# Mutating a minibinder against a methyltransferase domain

The target was the methylated-DNA-[protein]-cysteine S-methyltransferase DNA binding domain-containing protein.

Target sequence: MTDETRELIWRTVARIPPGQVATYGQVAREAGLGRRARMVGRALRSLPPGSDVPWHRVVNARGEISLPASGDSGQEQRRRLQAEGIVFSDGRIDLDRFRWQPSLDELLWGPPDP

Starting minibinder: QSSEEIAEELMADMEDLMADMSEAFENFLNSEDQSEQALMELMEYMMYMIYNFLIDDEADIREAAQ

Predicted starting complex, target first:
């Protein structure tokens, strides 16, 4: 994966507002990468320490955290999402409620709230 | 999008999965910790990779068919 592609994914993820989530496939499409959902996961795993990119807002297509629940990163992801007001039901986020929906409004008015 | 283009993109995503799994397995083989617990953690990690691949590609196929 090129540095340009990695940074494109990072910029795309950075657009997800607090309290919303996107799927790996959604991020890939927003970044112009077609169906390359694995590339999104690779890019997020390569984030430098201390990055402000909100990797925690990316979940799988069922609204589940894609990391093992026994791992530190999965627990941290859940904690960050809950602090932003995301609600889990049986380990799943209701994507009808919480999925990021970039729109013409976002292009004209900017991302919703910091 | 043609069925051939979808198949090519899914093939590329599957090759990415296989490379990620191979890398995880090689990292385990080269690690100082090859305990039973470390092996179980590797297996769980690889199972999550497969599961997420199946879930994410299913959604992409469904969206492409619309």
């Amino acid at each position: 994966m090129t540095d340009e592609t990695r940074e494109l994914i990072w910029r795309t993820v950075a657009r997800i507002p607090p309290g919303q989530v996107a799927t790996y496939g959604q991020v890939a499409r927003e970044a112009g990468l077609g169906r390359r959902a694995r590339m999104v996961g690779r890019a997020l795993r390569s984030l430098p320490p201390g990055s402000d990119v909100p990797w925690h807002r990316v979940v799988n297509a069922r609204g589940e955290i894609s990391l093992p629940a026994s791992g530190d990163s999965g627990q941290e992801q859940r904690r960050r999402l809950q602090a932003e007001g995301i609600v889990f039901s049986d380990g799943r986020i209701d994507l009808d409620r919480f999925r990021w929906q970039p729109s013409l409004d976002e292009l004209l008015w900017g991302p919703p709230d910091p | 999008q043609s069925s051939e283009e979808i198949a090519e993109e899914l093939m590329a995503d599957m090759e990415d999965l296989m490379a990620d799994m191979s890398e995880a397995f090689e990292n385990f083989l080269n690690s100082e910790d090859q305990s039973e617990q470390a092996l179980m953690e590797l297996m769980e990690y690889m199972m999550y990779m497969i599961y997420n691949f199946l879930i994410d590609d299913e959604a992409d196929i469904r969206e492409a068919a619309q």

All structures and binding effects described here were predicted by computation, and none was measured.

## The target's arginines and its N60–S70 loop

The first candidate combined E9D, A19V, E44G and E58D, and its predicted binding fell below that of the starting sequence, which remained the working design. Binder E9 had formed a salt bridge with target R35, while binder E44 had rested on target P68 and hydrogen-bonded to S70. The other two positions had hardly touched the target. No reliable pose emerged, and no single mutation could be blamed.

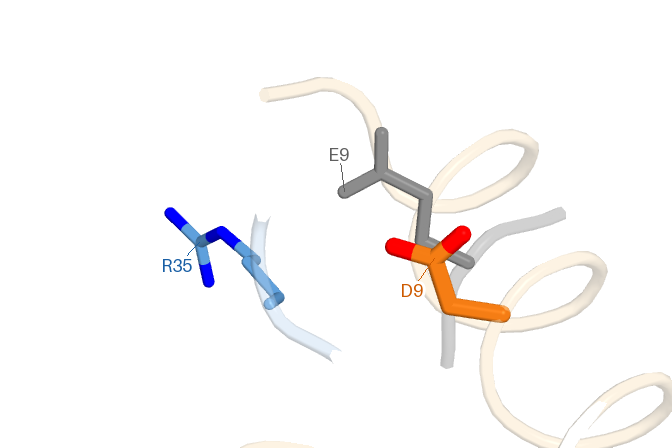
E9D is shown beside target R35, with the old side chain gray, the new one orange and the target blue. Here and below, any dashes link polar atoms that lie close in one sampled model; the discussion ignores those that don't recur across predictions.

According to the structural model, D20E with A64E decreased binding. Binder D20, in the first helix, had paired with target R38, R42 and R45, whereas A64 only grazed the target. Glutamate keeps the charge but adds a methylene, which may have spoiled the fit, although the candidate's pose was uncertain.

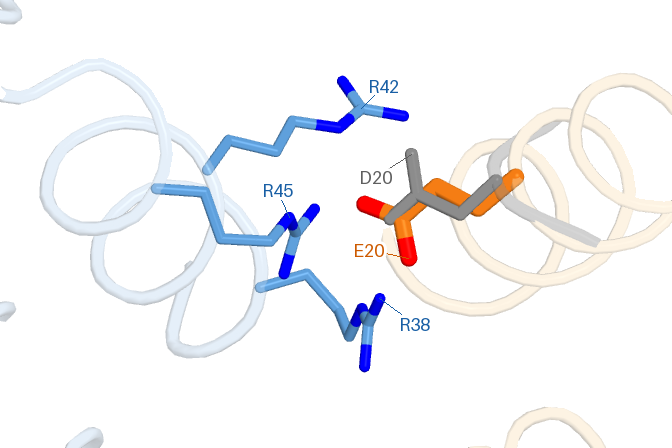
D20E is shown with target R38, R42 and R45.

Under E9T, D13Y, E44Q and Y48S, binding was predicted to be worse. These mutations removed three negative charges and replaced four contacting residues, including binder D13, which had hydrogen-bonded to the backbone of target R38. Their effects could not be separated.

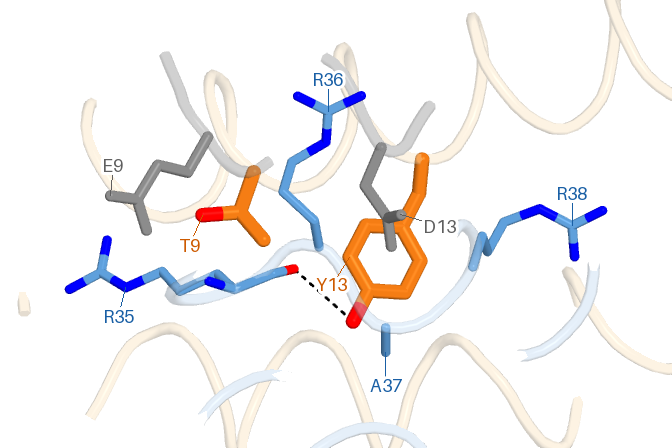
D13Y and E9T are shown with target R35, R36, A37 and R38.

Scoring placed Y48E below the working design in predicted binding. Binder Y48, in the second helix, had lain against target L67 and P68. The candidate could not be placed reliably, but these nonpolar loop residues probably suited an aromatic ring better than a carboxylate.

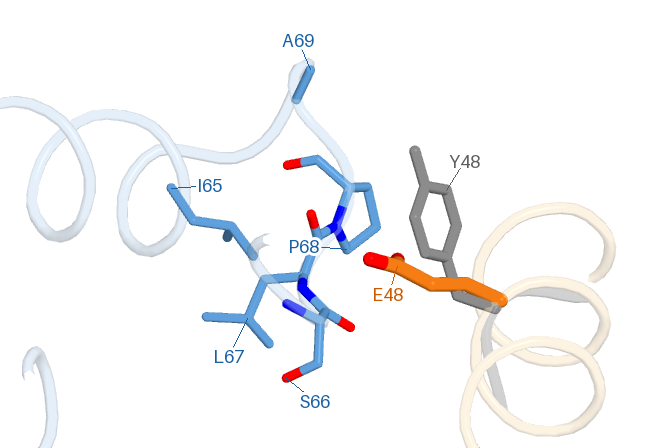
Y48E is shown with target S66, L67 and P68.

The model indicated that E44L also decreased binding. Leucine could in principle cover target P68, but its side chain cannot hydrogen-bond to target S70. Losing that bond was a plausible cause, though no dependable pose confirmed it.

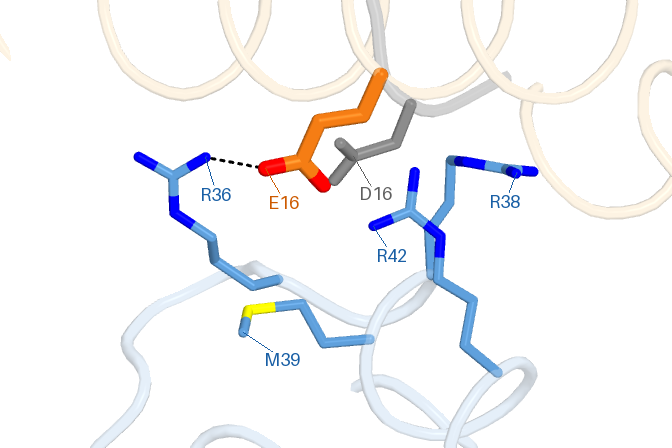
E44L is shown with target P68 and S70.

With D16E and Y51H, computed binding was worse. Binder D16 had formed salt bridges with target R36 and R42, and binder Y51 had hydrogen-bonded to target R62 and E64. Either the longer acid or the shorter ring might have disturbed these pairings, but the new contacts remained unresolved.

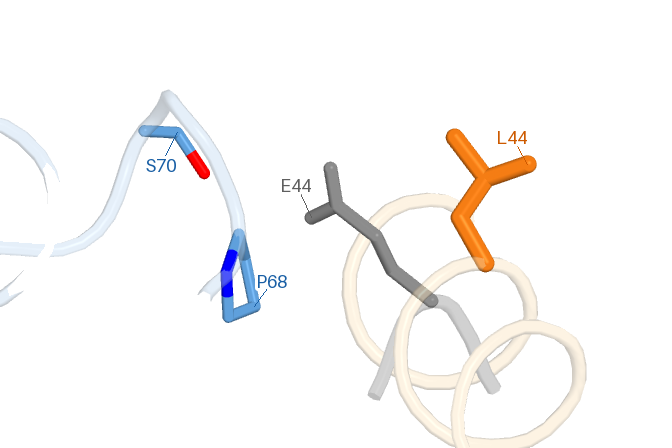
D16E is shown with target R36, R38 and R42.

The candidate carrying Y51K and E63D ranked below the working design in predicted binding. It replaced the same tyrosine and shortened binder E63, which had paired with target R29. Its pose was too uncertain to explain the loss.

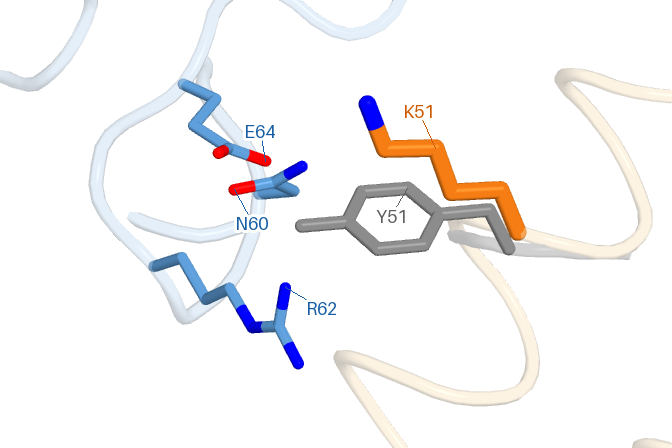
Y51K is shown with target N60, R62 and E64.

According to the model, D20S decreased binding. Neutral serine cannot reproduce the aspartate's salt bridges to target R38, R42 and R45. Although no reliable pose emerged, this single mutation suggested that the arginine cluster favored a negative charge there.

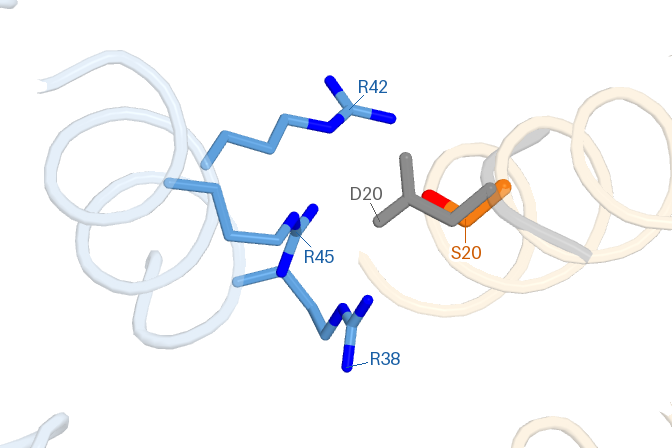
D20S is shown with target R38, R42 and R45.

## Around target R35 and R36

Under E9D alone, predicted binding was better, and this candidate became the working design. The shorter acid exchanged a salt bridge with target R35 for a hydrogen bond to its backbone and settled against target R36. Binder I55 also gained contact with target N60. The backbone may have offered a steadier anchor than a flexible arginine side chain. By inference, the first candidate had suffered from its other mutations or from the combination.

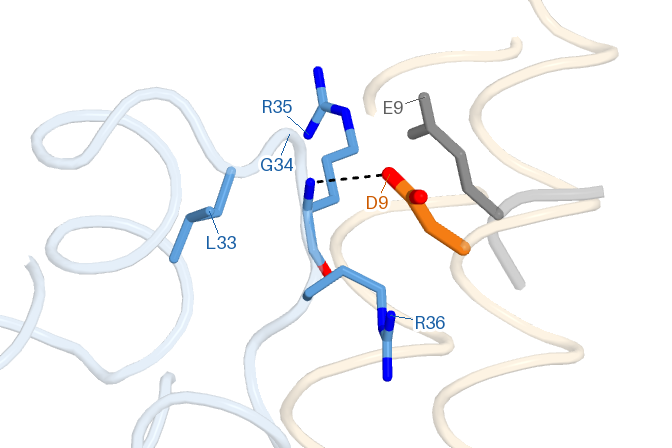
E9D is shown with target G34, R35 and R36.

Scoring put M21L with D60A above the working design in predicted binding, and both were kept. Binder position 21 had no lasting target contact before or after. Binder D60, in the second helix, had formed salt bridges with target R29 and R35, whereas alanine only brushed R35. These contacts did not explain the gain.

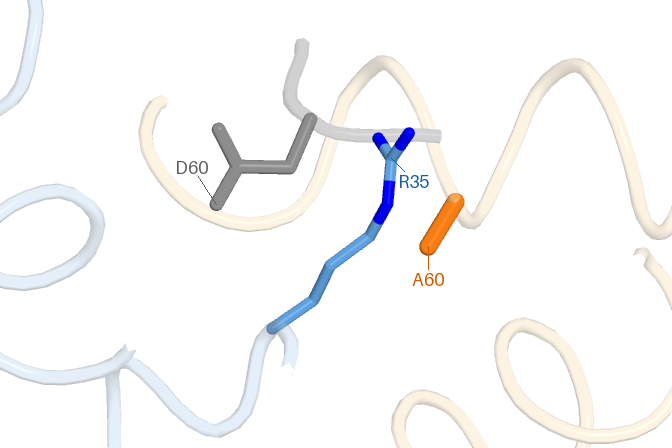
D60A is shown with target R35.

In the structural model, D16E with E63D greatly decreased binding. Binder E16 kept the salt bridge to target R36 but lost the one to R42, along with contact with R38. Binder position 63, previously just grazing target R35, gained a salt bridge to R29. The lost contacts pointed toward position 16, without isolating it.

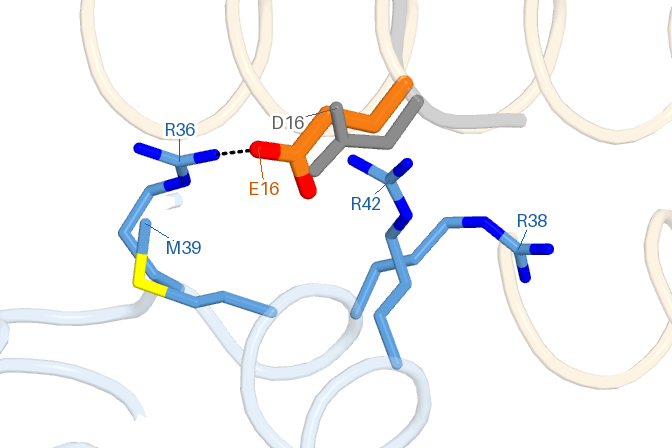
D16E is shown with target R36, R38, M39 and R42.

Under A12E and A60D, modelled binding was far worse. Binder position 12 stayed against target R36 and added a salt bridge to it, while the restored D60 leaned on target R35 without recovering its salt bridges. Crowding or the cost of stripping water from the acids may have mattered, but the contacts gave no clear answer.

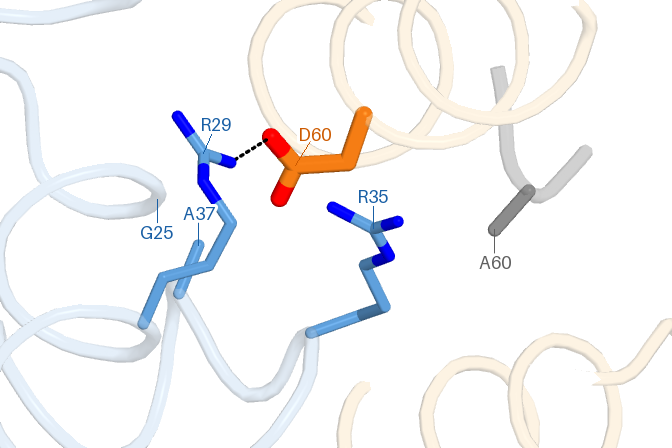
A60D is shown with target G25, R29, R35 and A37.

M49Y with A60E ranked above the working design in predicted binding, and both were carried forward. Binder M49 had scarcely reached target R38, whereas tyrosine lay against target R45. Unlike alanine, binder E60 formed salt bridges with target R29 and R35, touched G25 and made a backbone hydrogen bond with R35. Glutamate's reach may have suited this site better than aspartate's, though the tyrosine could also have contributed. Elsewhere, binder D13 switched its salt bridge from target R36 to R38, and binder Y45 met target P68.

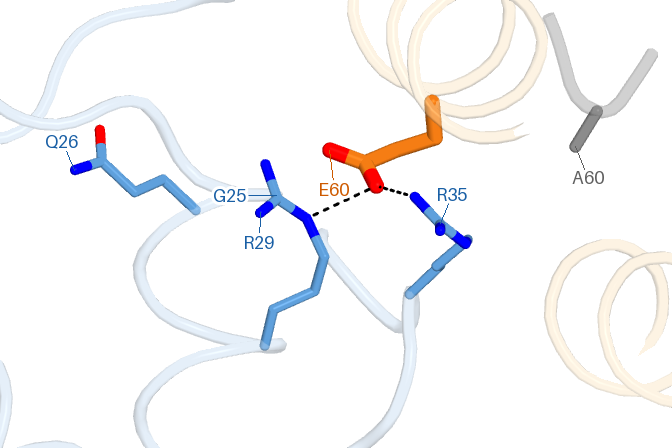
A60E is shown with target G25, Q26, R29 and R35.

## The target's R42 helix and the loop around R62

According to the model, D13I with Y45L sharply decreased binding. Binder D13 had hydrogen-bonded to the backbone of target A37 and R38 and paired with the charge of R38, none of which an isoleucine side chain can do. That was a likely cause, but the ring against target P68 was also removed, and the pose was unreliable.

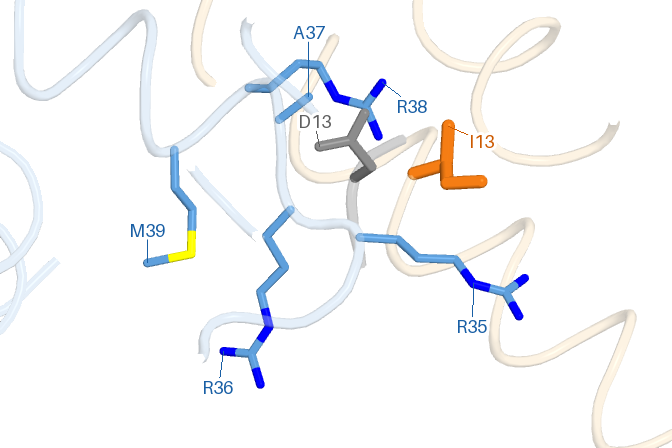
D13I is shown with target R36, A37 and R38.

Under M14L, A19L, L42T and Y51K, predicted binding was better, and all four entered the working design. Binder L19 rested on target R42, which alanine had hardly reached, and binder K51 replaced the tyrosine's hydrogen bonds with a salt bridge to target E64. Binder positions 14 and 42 still made no lasting target contact. Target R42 lost its salt bridge with binder D16 and gained one with E23, while binder D13 lost its bridge to target R38. Since Y51K had also appeared in a losing candidate, its own value remained unknown.

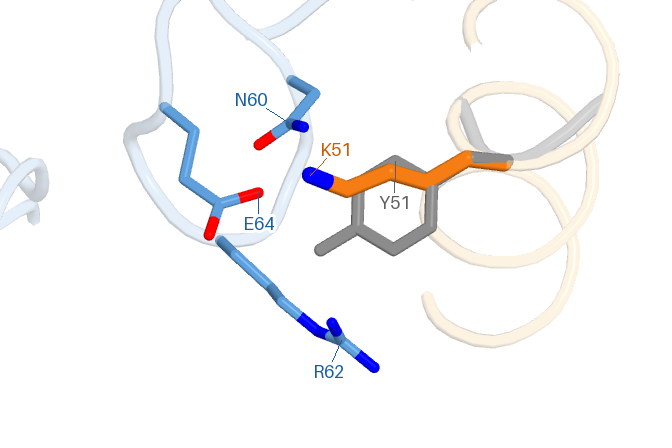
Y51K is shown with target N60, R62 and E64.

Scoring placed Y48R with D56E far below the working design in predicted binding. Binder Y48 had covered target S66, L67 and P68. Binder D56 had nestled among target Y24, R38 and N60, pairing with R38 and hydrogen-bonding to the backbone of A61. Such a niche might not admit a longer acid, and arginine added positive charge near a basic surface, but no trustworthy pose tested either idea.

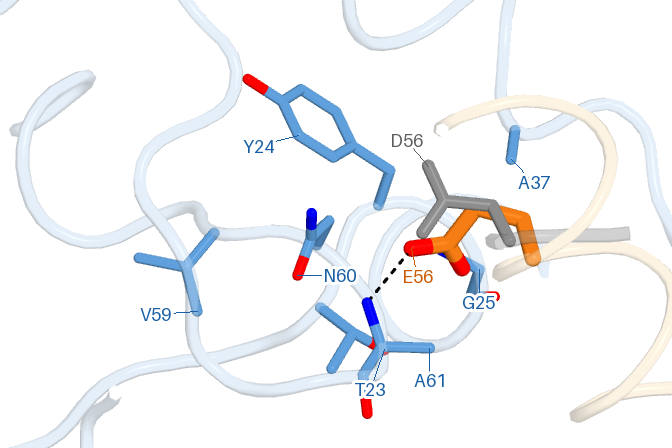
D56E is shown with target Y24, N60 and A61.

The model indicated that I55A with A64G greatly decreased binding. Binder I55 had touched target N60, A61 and R62, and alanine no longer reached A61. Binder position 64 still only skimmed target R35, but glycine may have loosened the second helix. Despite new salt bridges elsewhere, binder D9 lost its hydrogen bond to the target backbone, and binder L19 left target R42.

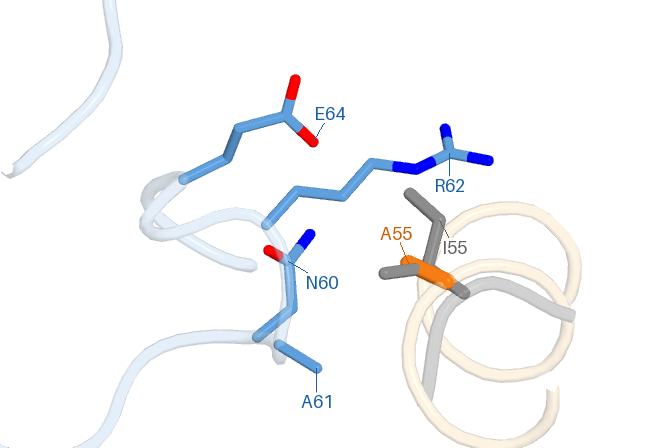
I55A is shown with target N60, A61, R62 and E64.

With D16E, D20E, Y49R and F53Y, computed binding was far worse. All four original binder residues had engaged the cluster of target R38, R42 and R45. Longer acids may have fitted poorly, and binder R49 may have repelled target R45, but the candidate could not be positioned with confidence.

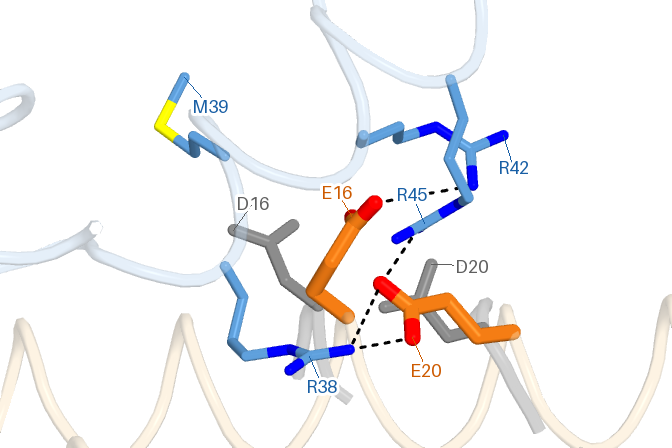
D16E and D20E are shown with target R38, M39, R42 and R45.

E23K with Y45L ranked far below the working design in predicted binding. Binder E23 had paired with target R42 and binder Y45 had rested on target P68, but neither replacement held a contact. Binder L19 and D20 also stopped packing against R42, as did E44 against P68. Charge reversal and loss of the ring may each have unsettled a wider patch.

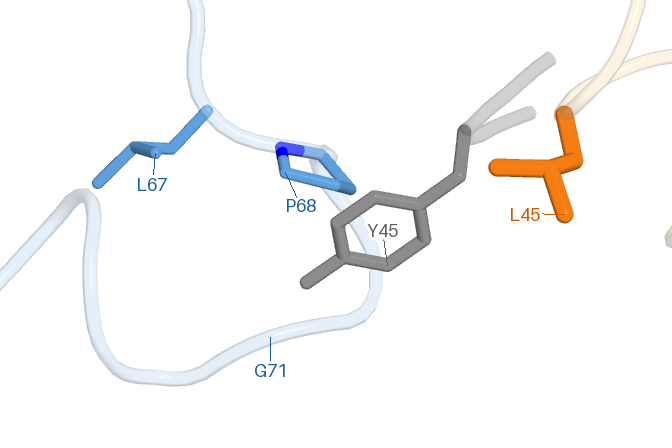
Y45L is shown with target L67, P68 and G71.

## The interface as a whole

The best design carried E9D, M14L, A19L, M21L, L42T, M49Y, Y51K and D60E relative to the start. Its predicted binding was far better than that of the starting design, and its interface was modelled with confidence.

Final sequence: QSSEEIAEDLMADLEDLMLDLSEAFENFLNSEDQSEQALMETMEYMMYYIKNFLIDDEAEIREAAQ

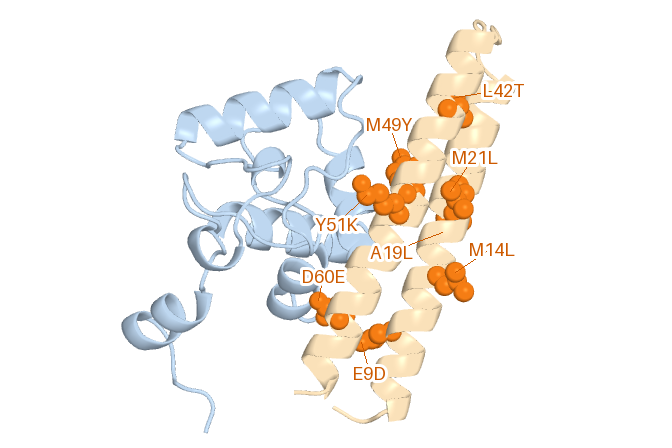
The final complex is shown with the target pale blue, the binder pale orange and the side chains that differ from the start as orange spheres.

The predictions favored an acidic binder face against the target's arginines, with attention to side-chain length. In the first helix, this meant aspartates at binder positions 9 and 13 to meet the target backbone, and D16, L19, D20 and E23 around target R42. In the second, it meant D56 beside target R38 and E60 reaching target R29 and R35. Along the target's N60–S70 loop, the favored design used aromatic rings at binder positions 45 and 48, a bulky nonpolar I55, and polar contacts from E44, K51 and the unvaried N52. Only binder positions 9, 20, 44 and 48 were tested alone, so the other preferences were less certain.

The predictions disfavored serine at binder position 20, leucine at 44 and glutamate at 48. Combined mutations also argued against lengthening D16, D20 or D56, replacing D13 or Y45, trimming I55, or facing the target's arginines with positive charges. An added salt bridge did not guarantee better predicted binding.